The target is a HicB-related protein from Enterobacterales.

Target sequence: MSKPSAPNTLEIAGQPAVISYVSELGAFRGKFLGLAGYCDFVSDSIQGLKKEGVISLREYLDDCSAAGIEPYTK

Starting nanobody, numbered sequentially along the chain: QVQLQESGGGLVQAGGSLRLSCAASGSISSIRWTGWYRQAPGKQRELLASITSGGGTNYADSVKDRFTISRDNAKNTVYLQINSLKPEDTAVYYCNSWIRGRDGNSASYWGQGTQVTVSS

The predicted pose of the binder on its target:
Amino acid sequence: MSKPSAPNTLEIAGQPAVISYVSELGAFRGKFLGLAGYCDFVSDSIQGLKKEGVISLREYLDDCSAAGIEPYTK
Amino acid sequence: QVQLQESGGGLVQAGGSLRLSCAASGSISSIRWTGWYRQAPGKQRELLASITSGGGTNYADSVKDRFTISRDNAKNTVYLQINSLKPEDTAVYYCNSWIRGRDGNSASYWGQGTQVTVSS
């Protein structure tokens, strides 16, 4: 019985995001899961990613609301 | 299509200053992050300064007191003010931005680089 590896995931404002280190940049990237569109954020630190994630998610949801688009896949 | 264009490099005397620009153009929804890098001959590229969409900045210790990153969102342009320049600052300077395009995709983009040469 194998246990799957836990993904590098943070929950930001109630929404899960996958976190990765982008060695070419020397920075971290987060990408929200469960959204119909593309919503990512970048920072030099994990703490900074949390702040940037809130900003990015808010902008995404505002854009969806203005366009009348459902923001979530589930 | 998104492009980054760097400018502002050149020859400058030690102690002088330059302002480098990284202008983004094309079908851009938002710029999520911009980093300024440099690479001297025979050395690895190093990250000098960064600015996030939320305005957070970070600096390498070697340049913290001399370099300042800023942006003008109306022009999709990020600046690097480089002061009190020293001969060891001589390098090609690059910018990279993580950009969300209007097509719904995101990617990093590099500029072509601008040469900074500091004479003694």

Every structure and outcome here comes from a prediction model, and nothing was measured at the bench.

## Arg32His

Is Arg32His an improvement on the incumbent, our best design so far? Prediction: no, a big step backward.

Arg32, in the binder's CDR1, lies against Ser56 and forms a salt bridge with Glu59, both on a target helix. Histidine gives these up for a hydrogen bond to the backbone of target Asp40, and binder Trp33 and Arg100 lose hydrogen bonds too. Shorter and mostly uncharged, histidine is probably a poor stand-in on this acidic surface. The starting design stays.

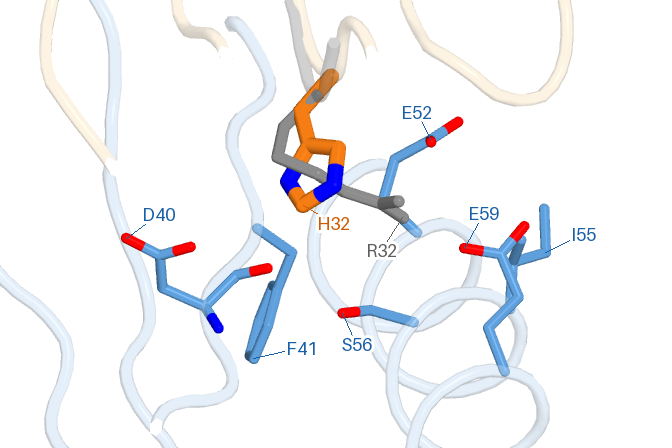
Arg32His near target Asp40, Ser56 and Glu59, with the old side chain gray, the new one orange and target residues blue. The close-ups each come from a single predicted structure, whose polar contacts are dashed; a bond that most other predictions lack is treated as absent in the text.

## Ser50Glu + Arg100Glu

Does Ser50Glu + Arg100Glu help or hurt? Prediction: it hurts badly.

In the incumbent, CDR2's Ser50 hydrogen-bonds to target Asp44. CDR3's Arg100 forms a salt bridge with target Asp40 and hydrogen-bonds to its backbone and to target Ser56. The mutant has no reliable placement. Each glutamate would face an aspartate, so repulsion is plausible, though either substitution could be responsible.

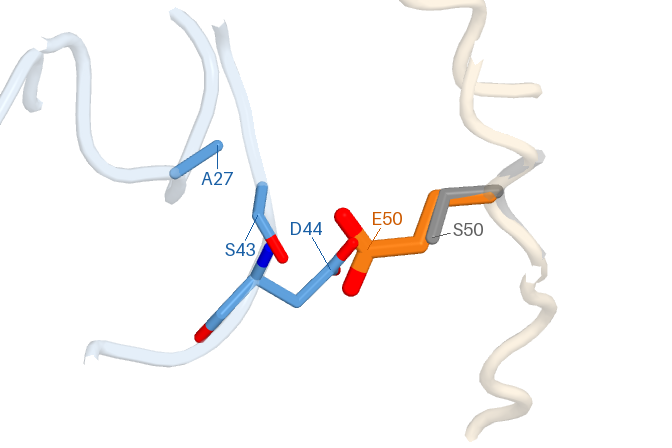
Ser50Glu laid onto the earlier pose, near target Ala27, Ser43 and Asp44.

## Arg32Asp

Does the Arg32Asp mutant hold the target more tightly? Prediction: seemingly not; its grip loosens sharply.

No convincing complex emerges. Aspartate shortens the side chain and reverses its charge, which would turn the attraction to target Glu59 into repulsion.

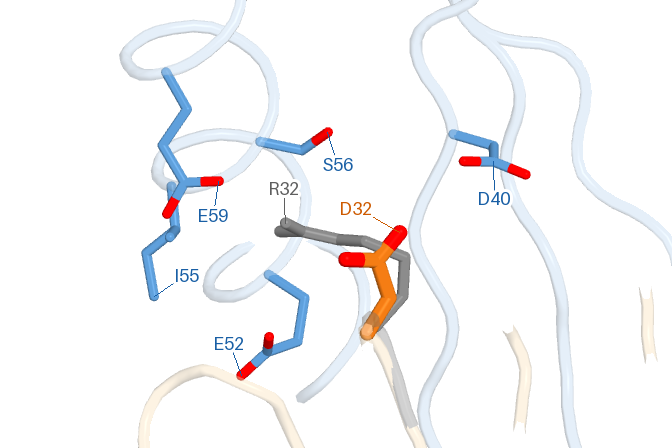
Arg32Asp laid onto the earlier pose, near target Asp40, Ser56 and Glu59.

## Thr52Tyr + Trp98Ile

After Thr52Tyr + Trp98Ile, how well does the nanobody bind? Prediction: probably far less well than before.

CDR2's Thr52 touches target Ser43 and Glu52 and hydrogen-bonds to the latter. Tyrosine spreads onto target Val42 and Asp44 but loses that bond. CDR3's Trp98 covers target Leu25, Arg29, Asp40 and Val42 and hydrogen-bonds to Asp40, whereas isoleucine reaches only Leu25. Extra bulk at one site apparently fails to make up for these losses.

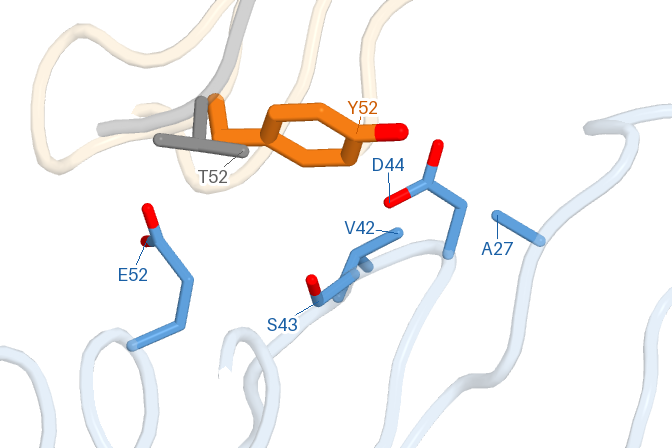
Thr52Tyr with target Val42, Ser43, Asp44 and Glu52.

## Arg32Gly + Ser50Arg

Is Arg32Gly + Ser50Arg deleterious to binding? Prediction: yes, severely.

The mutant finds no dependable pose. Glycine removes the side chain that pairs with target Glu59. Arginine at binder position 50 suits the charge of target Asp44 but may be too large for serine's place. The two effects can't be separated.

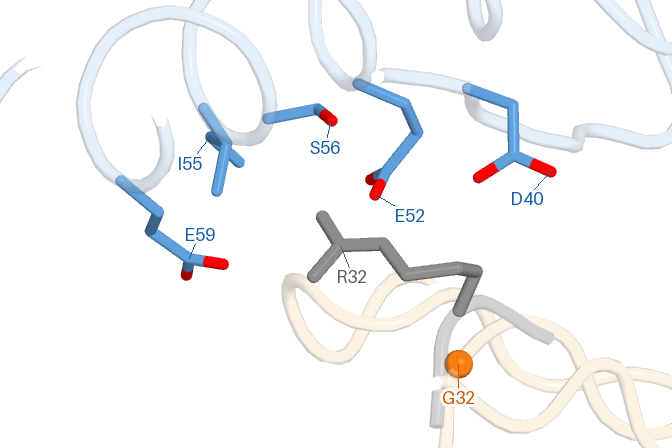
Arg32Gly laid onto the earlier pose, near target Glu52, Ser56 and Glu59.

## Trp98Phe + Asn105Gly

Does Trp98Phe + Asn105Gly improve on the incumbent? Prediction: no, a step backward.

Phenylalanine stays against target Asp40 and Val42 but lets go of Leu25 and Arg29. Without tryptophan's ring NH, it also cannot hydrogen-bond to Asp40. CDR3's Asn105 only grazes target Tyr38, and glycine makes no lasting contact. The smaller ring is the likelier cause, although glycine could also loosen the loop.

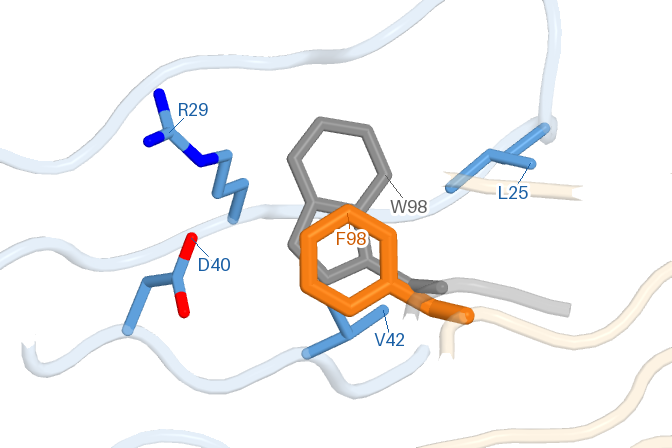
Trp98Phe with target Leu25, Arg29, Asp40 and Val42.

## Ser106Ile

Does Ser106Ile help or hurt? Prediction: it hurts a great deal.

CDR3's Ser106 hydrogen-bonds to target Asp40, while isoleucine rests on target Tyr38 and Cys39. Further away, binder Trp33 loses target Leu25 and binder Thr52 loses target Ser43. The branched side chain may be nudging the whole nanobody out of position.

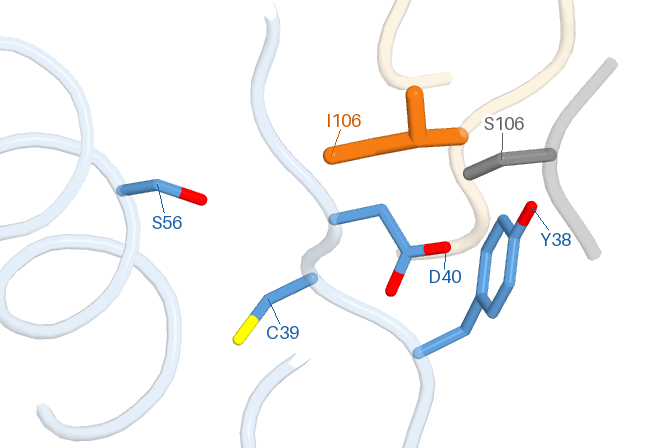
Ser106Ile with target Tyr38, Cys39 and Asp40.

## Ser30Asn + Thr52Ile

Does Ser30Asn + Thr52Ile tighten the hold on the target? Prediction: seemingly not; the grip is much looser.

The complex cannot be modelled with confidence. CDR1's Ser30 only brushes target Glu59, so suspicion falls more on binder position 52. Isoleucine is branched like threonine but has no hydroxyl to offer target Glu52. That remains an inference, since both residues change.

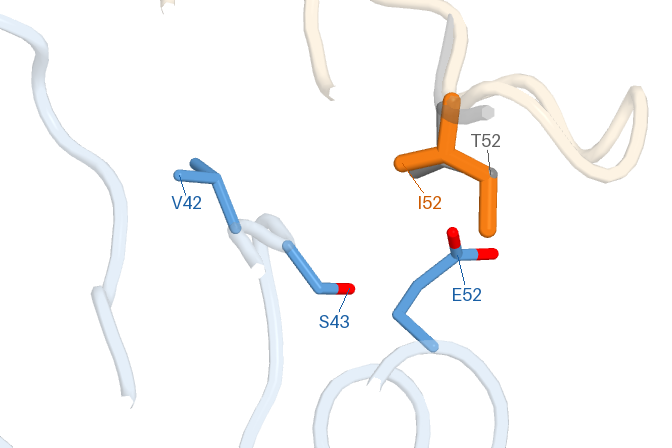
Thr52Ile laid onto the earlier pose, near target Val42, Ser43 and Glu52.

## Ser53Asp

How well does the Ser53Asp mutant bind? Prediction: probably less well than the incumbent.

This CDR2 position keeps its backbone hydrogen bond to target Glu52. However, the new carboxylate sits close to both Glu52 and Glu59 on the target helix, where like charges probably repel. Binder Arg32 gains hydrogen bonds to target Ser56 and the Asp40 backbone, while binder Arg100 loses its bond to Ser56.

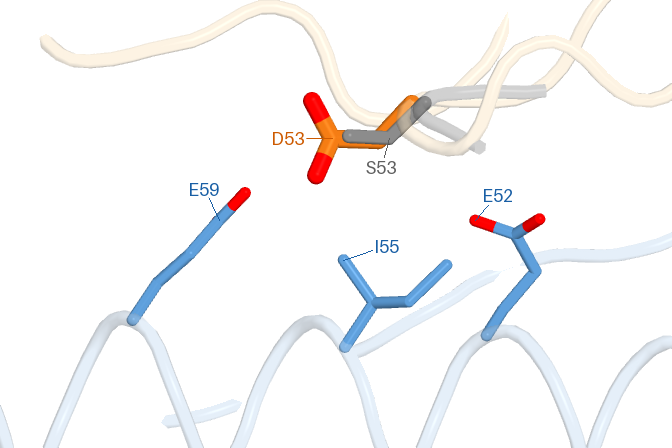
Ser53Asp with target Glu52, Ile55 and Glu59.

## Gly55Leu + Ser106Gly

Is Gly55Leu + Ser106Gly deleterious? Prediction: no, it is advantageous.

CDR2's Gly55 has no consistent contact, and leucine only skims target Glu52. At binder position 106, glycine trades serine's bond to target Asp40 for a backbone hydrogen bond to target Tyr38. Binder Arg100 now leans on Tyr38 too, and binder Trp33 adds packing against target Ser43 and Asp44.

Dropping a side chain may let CDR3 settle closer, though neither substitution is tested alone. Both carry forward in the new incumbent.

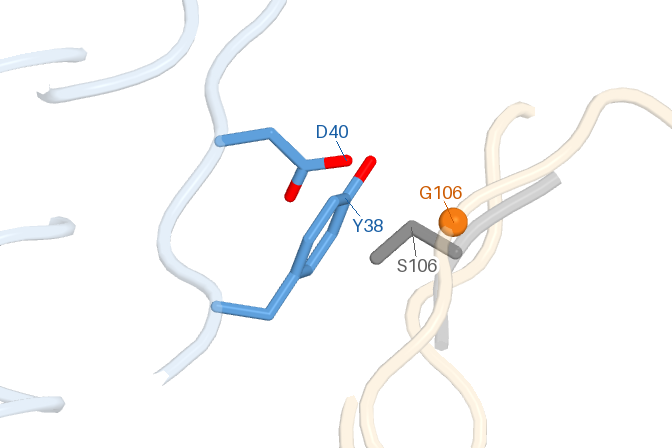
Ser106Gly with target Tyr38 and Asp40.

## Arg32Phe + Asn105Leu

Is Arg32Phe + Asn105Leu an improvement on the new incumbent? Prediction: no, a long step backward.

No trustworthy pose appears. Phenylalanine has bulk but cannot replace arginine's salt bridge with target Glu59, and leucine replaces an asparagine that hardly meets target Tyr38. The lost charge would fit the earlier results at position 32, though leucine may contribute.

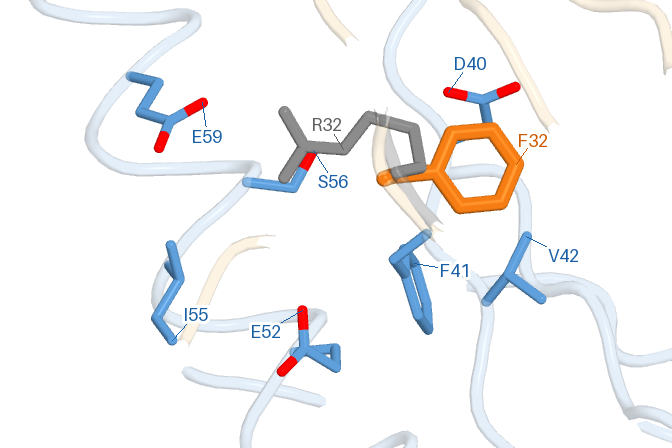
Arg32Phe laid onto the earlier pose, near target Asp40, Ser56 and Glu59.

## Trp33Leu + Gly106Leu

Does Trp33Leu + Gly106Leu help or hurt? Prediction: it hurts.

CDR1's Trp33 spans target Leu25, Ala27, Val42, Ser43 and Asp44 and hydrogen-bonds to Asp44. Leucine loses the first two contacts and the bond. Binder Leu106 meets target Asp40, Phe41 and Val42 in place of the backbone bond to Tyr38. Binder Arg32 also switches from target Glu59 to Glu52, suggesting a shifted, poorer fit.

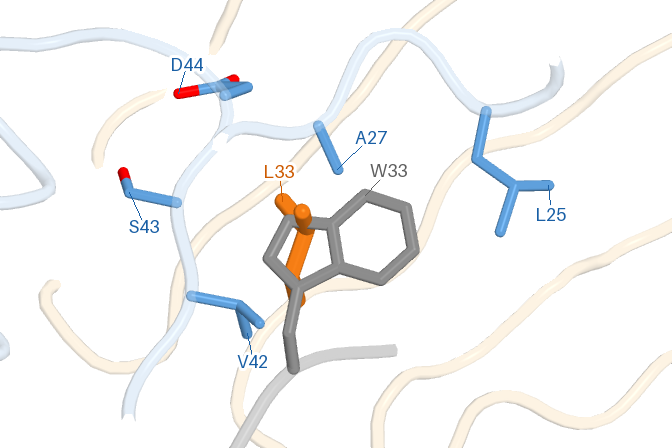
Trp33Leu with target Leu25, Ala27, Val42, Ser43 and Asp44.

## Trp98Asn + Gly106Phe

Does the Trp98Asn + Gly106Phe mutant grip more tightly? Prediction: seemingly not; its hold weakens drastically.

Its position on the target is uncertain. Asparagine can donate a hydrogen bond, but is too small to cover target Leu25, Arg29 and Val42 as tryptophan does. Phenylalanine adds a ring where glycine's backbone approaches target Tyr38. Either could spoil the fit.

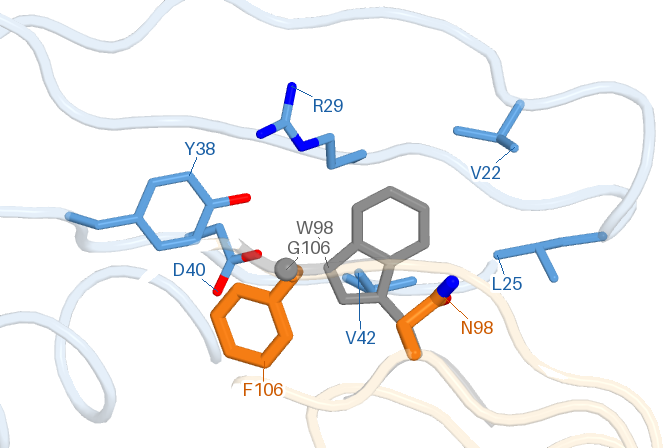
Trp98Asn + Gly106Phe laid onto the earlier pose, near target Leu25, Arg29, Tyr38, Asp40 and Val42.

## Arg32Asn + Trp98Phe

After Arg32Asn + Trp98Phe, how well does the nanobody bind? Prediction: probably much less well.

Asparagine exchanges the salt bridge with target Glu59 for a hydrogen bond to the target's Asp40 backbone. This time phenylalanine retains target Leu25, Arg29 and Val42, but again lacks the bond to Asp40. Binder Trp33 also loses target Ser43 and Asp44. Keeping an aromatic ring seems insufficient with these interactions gone.

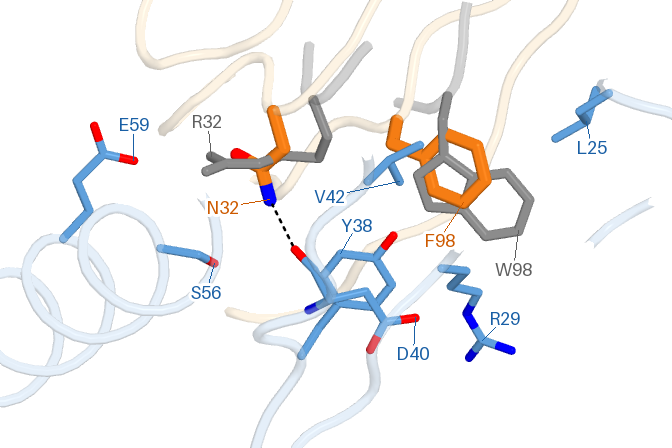
Arg32Asn + Trp98Phe with target Leu25, Arg29, Asp40, Val42 and Glu59.

## Ser108Asp

Is Ser108Asp deleterious to binding? Prediction: yes, strongly.

CDR3's Ser108 hydrogen-bonds to Glu24 in a target loop. Aspartate touches target Leu25 instead, and binder Gly106 loses its bond to target Tyr38. Replacing a hydrogen-bond donor with a negative charge beside a glutamate probably displaces this stretch of CDR3.

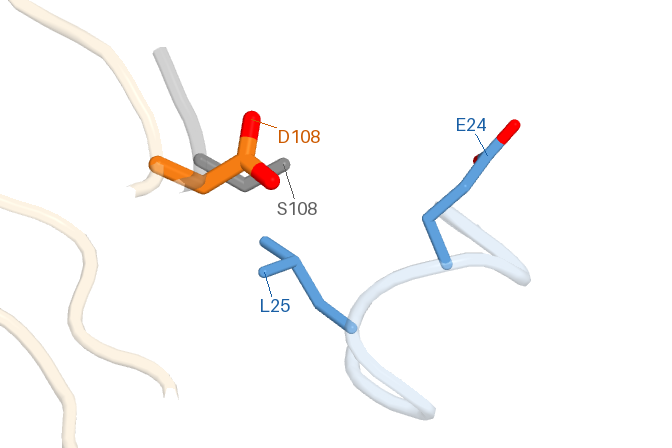
Ser108Asp with target Glu24 and Leu25.

## Asn58Arg

Does Asn58Arg improve on the incumbent? Prediction: no, it is a step backward.

CDR2's Asn58 makes only glancing contact with target Asp44. Arginine looks like a natural partner, yet it lies against Asp44 without forming a salt bridge. Binder Trp33 loses its packing there, and binder Thr52 loses target Ser43. The longer side chain may disturb its neighbors for little return.

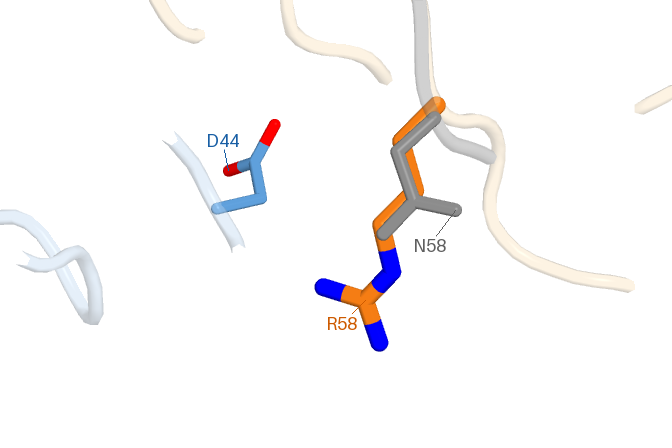
Asn58Arg with target Asp44.

## Gly54Lys + Asn58Lys

Does Gly54Lys + Asn58Lys help or hurt? Prediction: it hurts considerably.

The mutant has no credible docking position, although both lysines would be near acidic target residues. In the incumbent, CDR2's Gly54 bonds through its backbone to target Glu52, and Asn58 sits beside target Asp44. Lysine might distort the loop at the glycine, but the cause is unresolved.

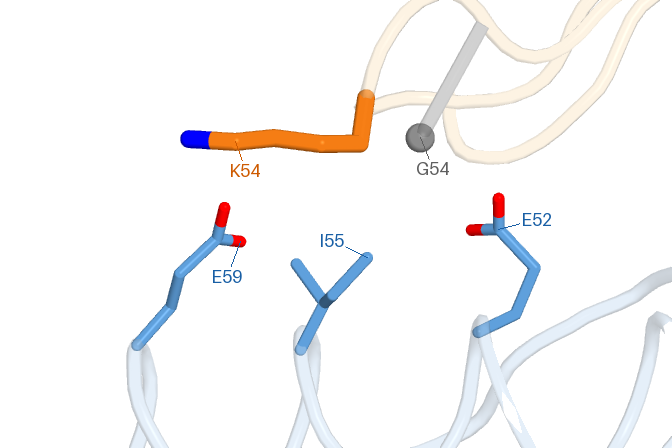
Gly54Lys with target Glu52, Ile55 and Glu59.

## Thr52Ser + Asn58Ser

Does Thr52Ser + Asn58Ser give a tighter hold? Prediction: seemingly not; the grip slackens greatly.

Binder Ser52 keeps the hydrogen bond to target Glu52 but, lacking threonine's methyl group, loses target Ser43. Binder Ser58 gains a hydrogen bond to target Asp44, while binder Trp33 loses both its bond and its packing there. These modest changes don't fully explain so large a drop.

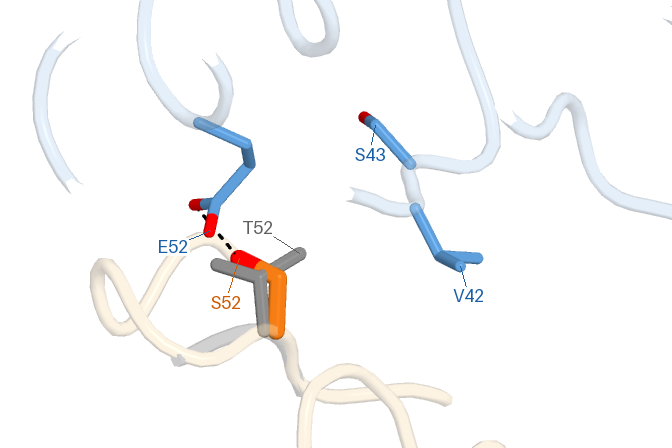
Thr52Ser with target Val42, Ser43 and Glu52.

## Arg100Val

After Arg100Val, how well does the nanobody bind? Prediction: probably better than before.

Valine keeps the packing against target Tyr38 but surrenders arginine's salt bridge with target Asp40 and its hydrogen bonds to the Asp40 backbone and Ser56. Binder Arg32 leaves target Glu59 and takes over those very interactions. The site may need only one arginine, with a compact valine making room for Arg32 to fill it. This mutant becomes the incumbent.

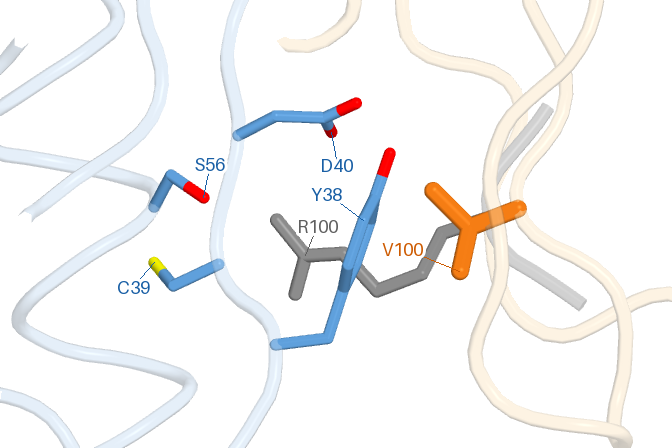
Arg100Val with target Tyr38, Cys39, Asp40 and Ser56.

## The final design

The best design overall carries Gly55Leu + Arg100Val + Ser106Gly. It is predicted to bind far better than the starting nanobody, with a confidently modelled interface.

Final sequence: QVQLQESGGGLVQAGGSLRLSCAASGSISSIRWTGWYRQAPGKQRELLASITSGLGTNYADSVKDRFTISRDNAKNTVYLQINSLKPEDTAVYYCNSWIVGRDGNGASYWGQGTQVTVSS

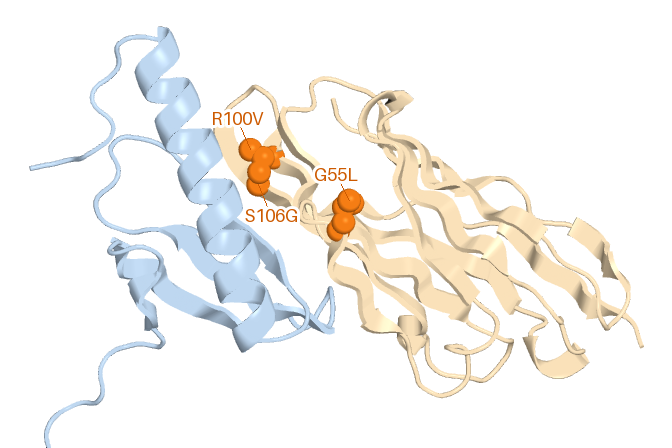
The final complex, with the target pale blue, the binder pale orange and side chains that differ from the start as orange spheres.

## What this target wants

The predictions favor two binder tryptophans over the target patch around Leu25 and Val42, each combining broad packing with a hydrogen bond: Trp33 to target Asp44, and Trp98 to target Asp40. They also favor arginine at binder position 32, finally paired with Asp40. Every mutant that replaces one of these three fares worse, though many carry a second substitution.

Around that core, small binder residues meet the target's acids. Ser50 bonds to Asp44, Ser108 to Glu24, and Thr52, Ser53 and the Gly54 backbone to Glu52. Framework residues Tyr37 and Trp110 hold the target's Leu25 backbone and Glu24, respectively. Beside target Tyr38, the preferred binder residues are a compact valine at 100 and glycine at 106, the latter introduced together with Leu55.

The predictions disfavor new negative charges near the target's acids, bulk at binder position 106, and replacing Thr52. Added positive charge is no shortcut either: every mutant with a new arginine or lysine in CDR2 is predicted to bind less well.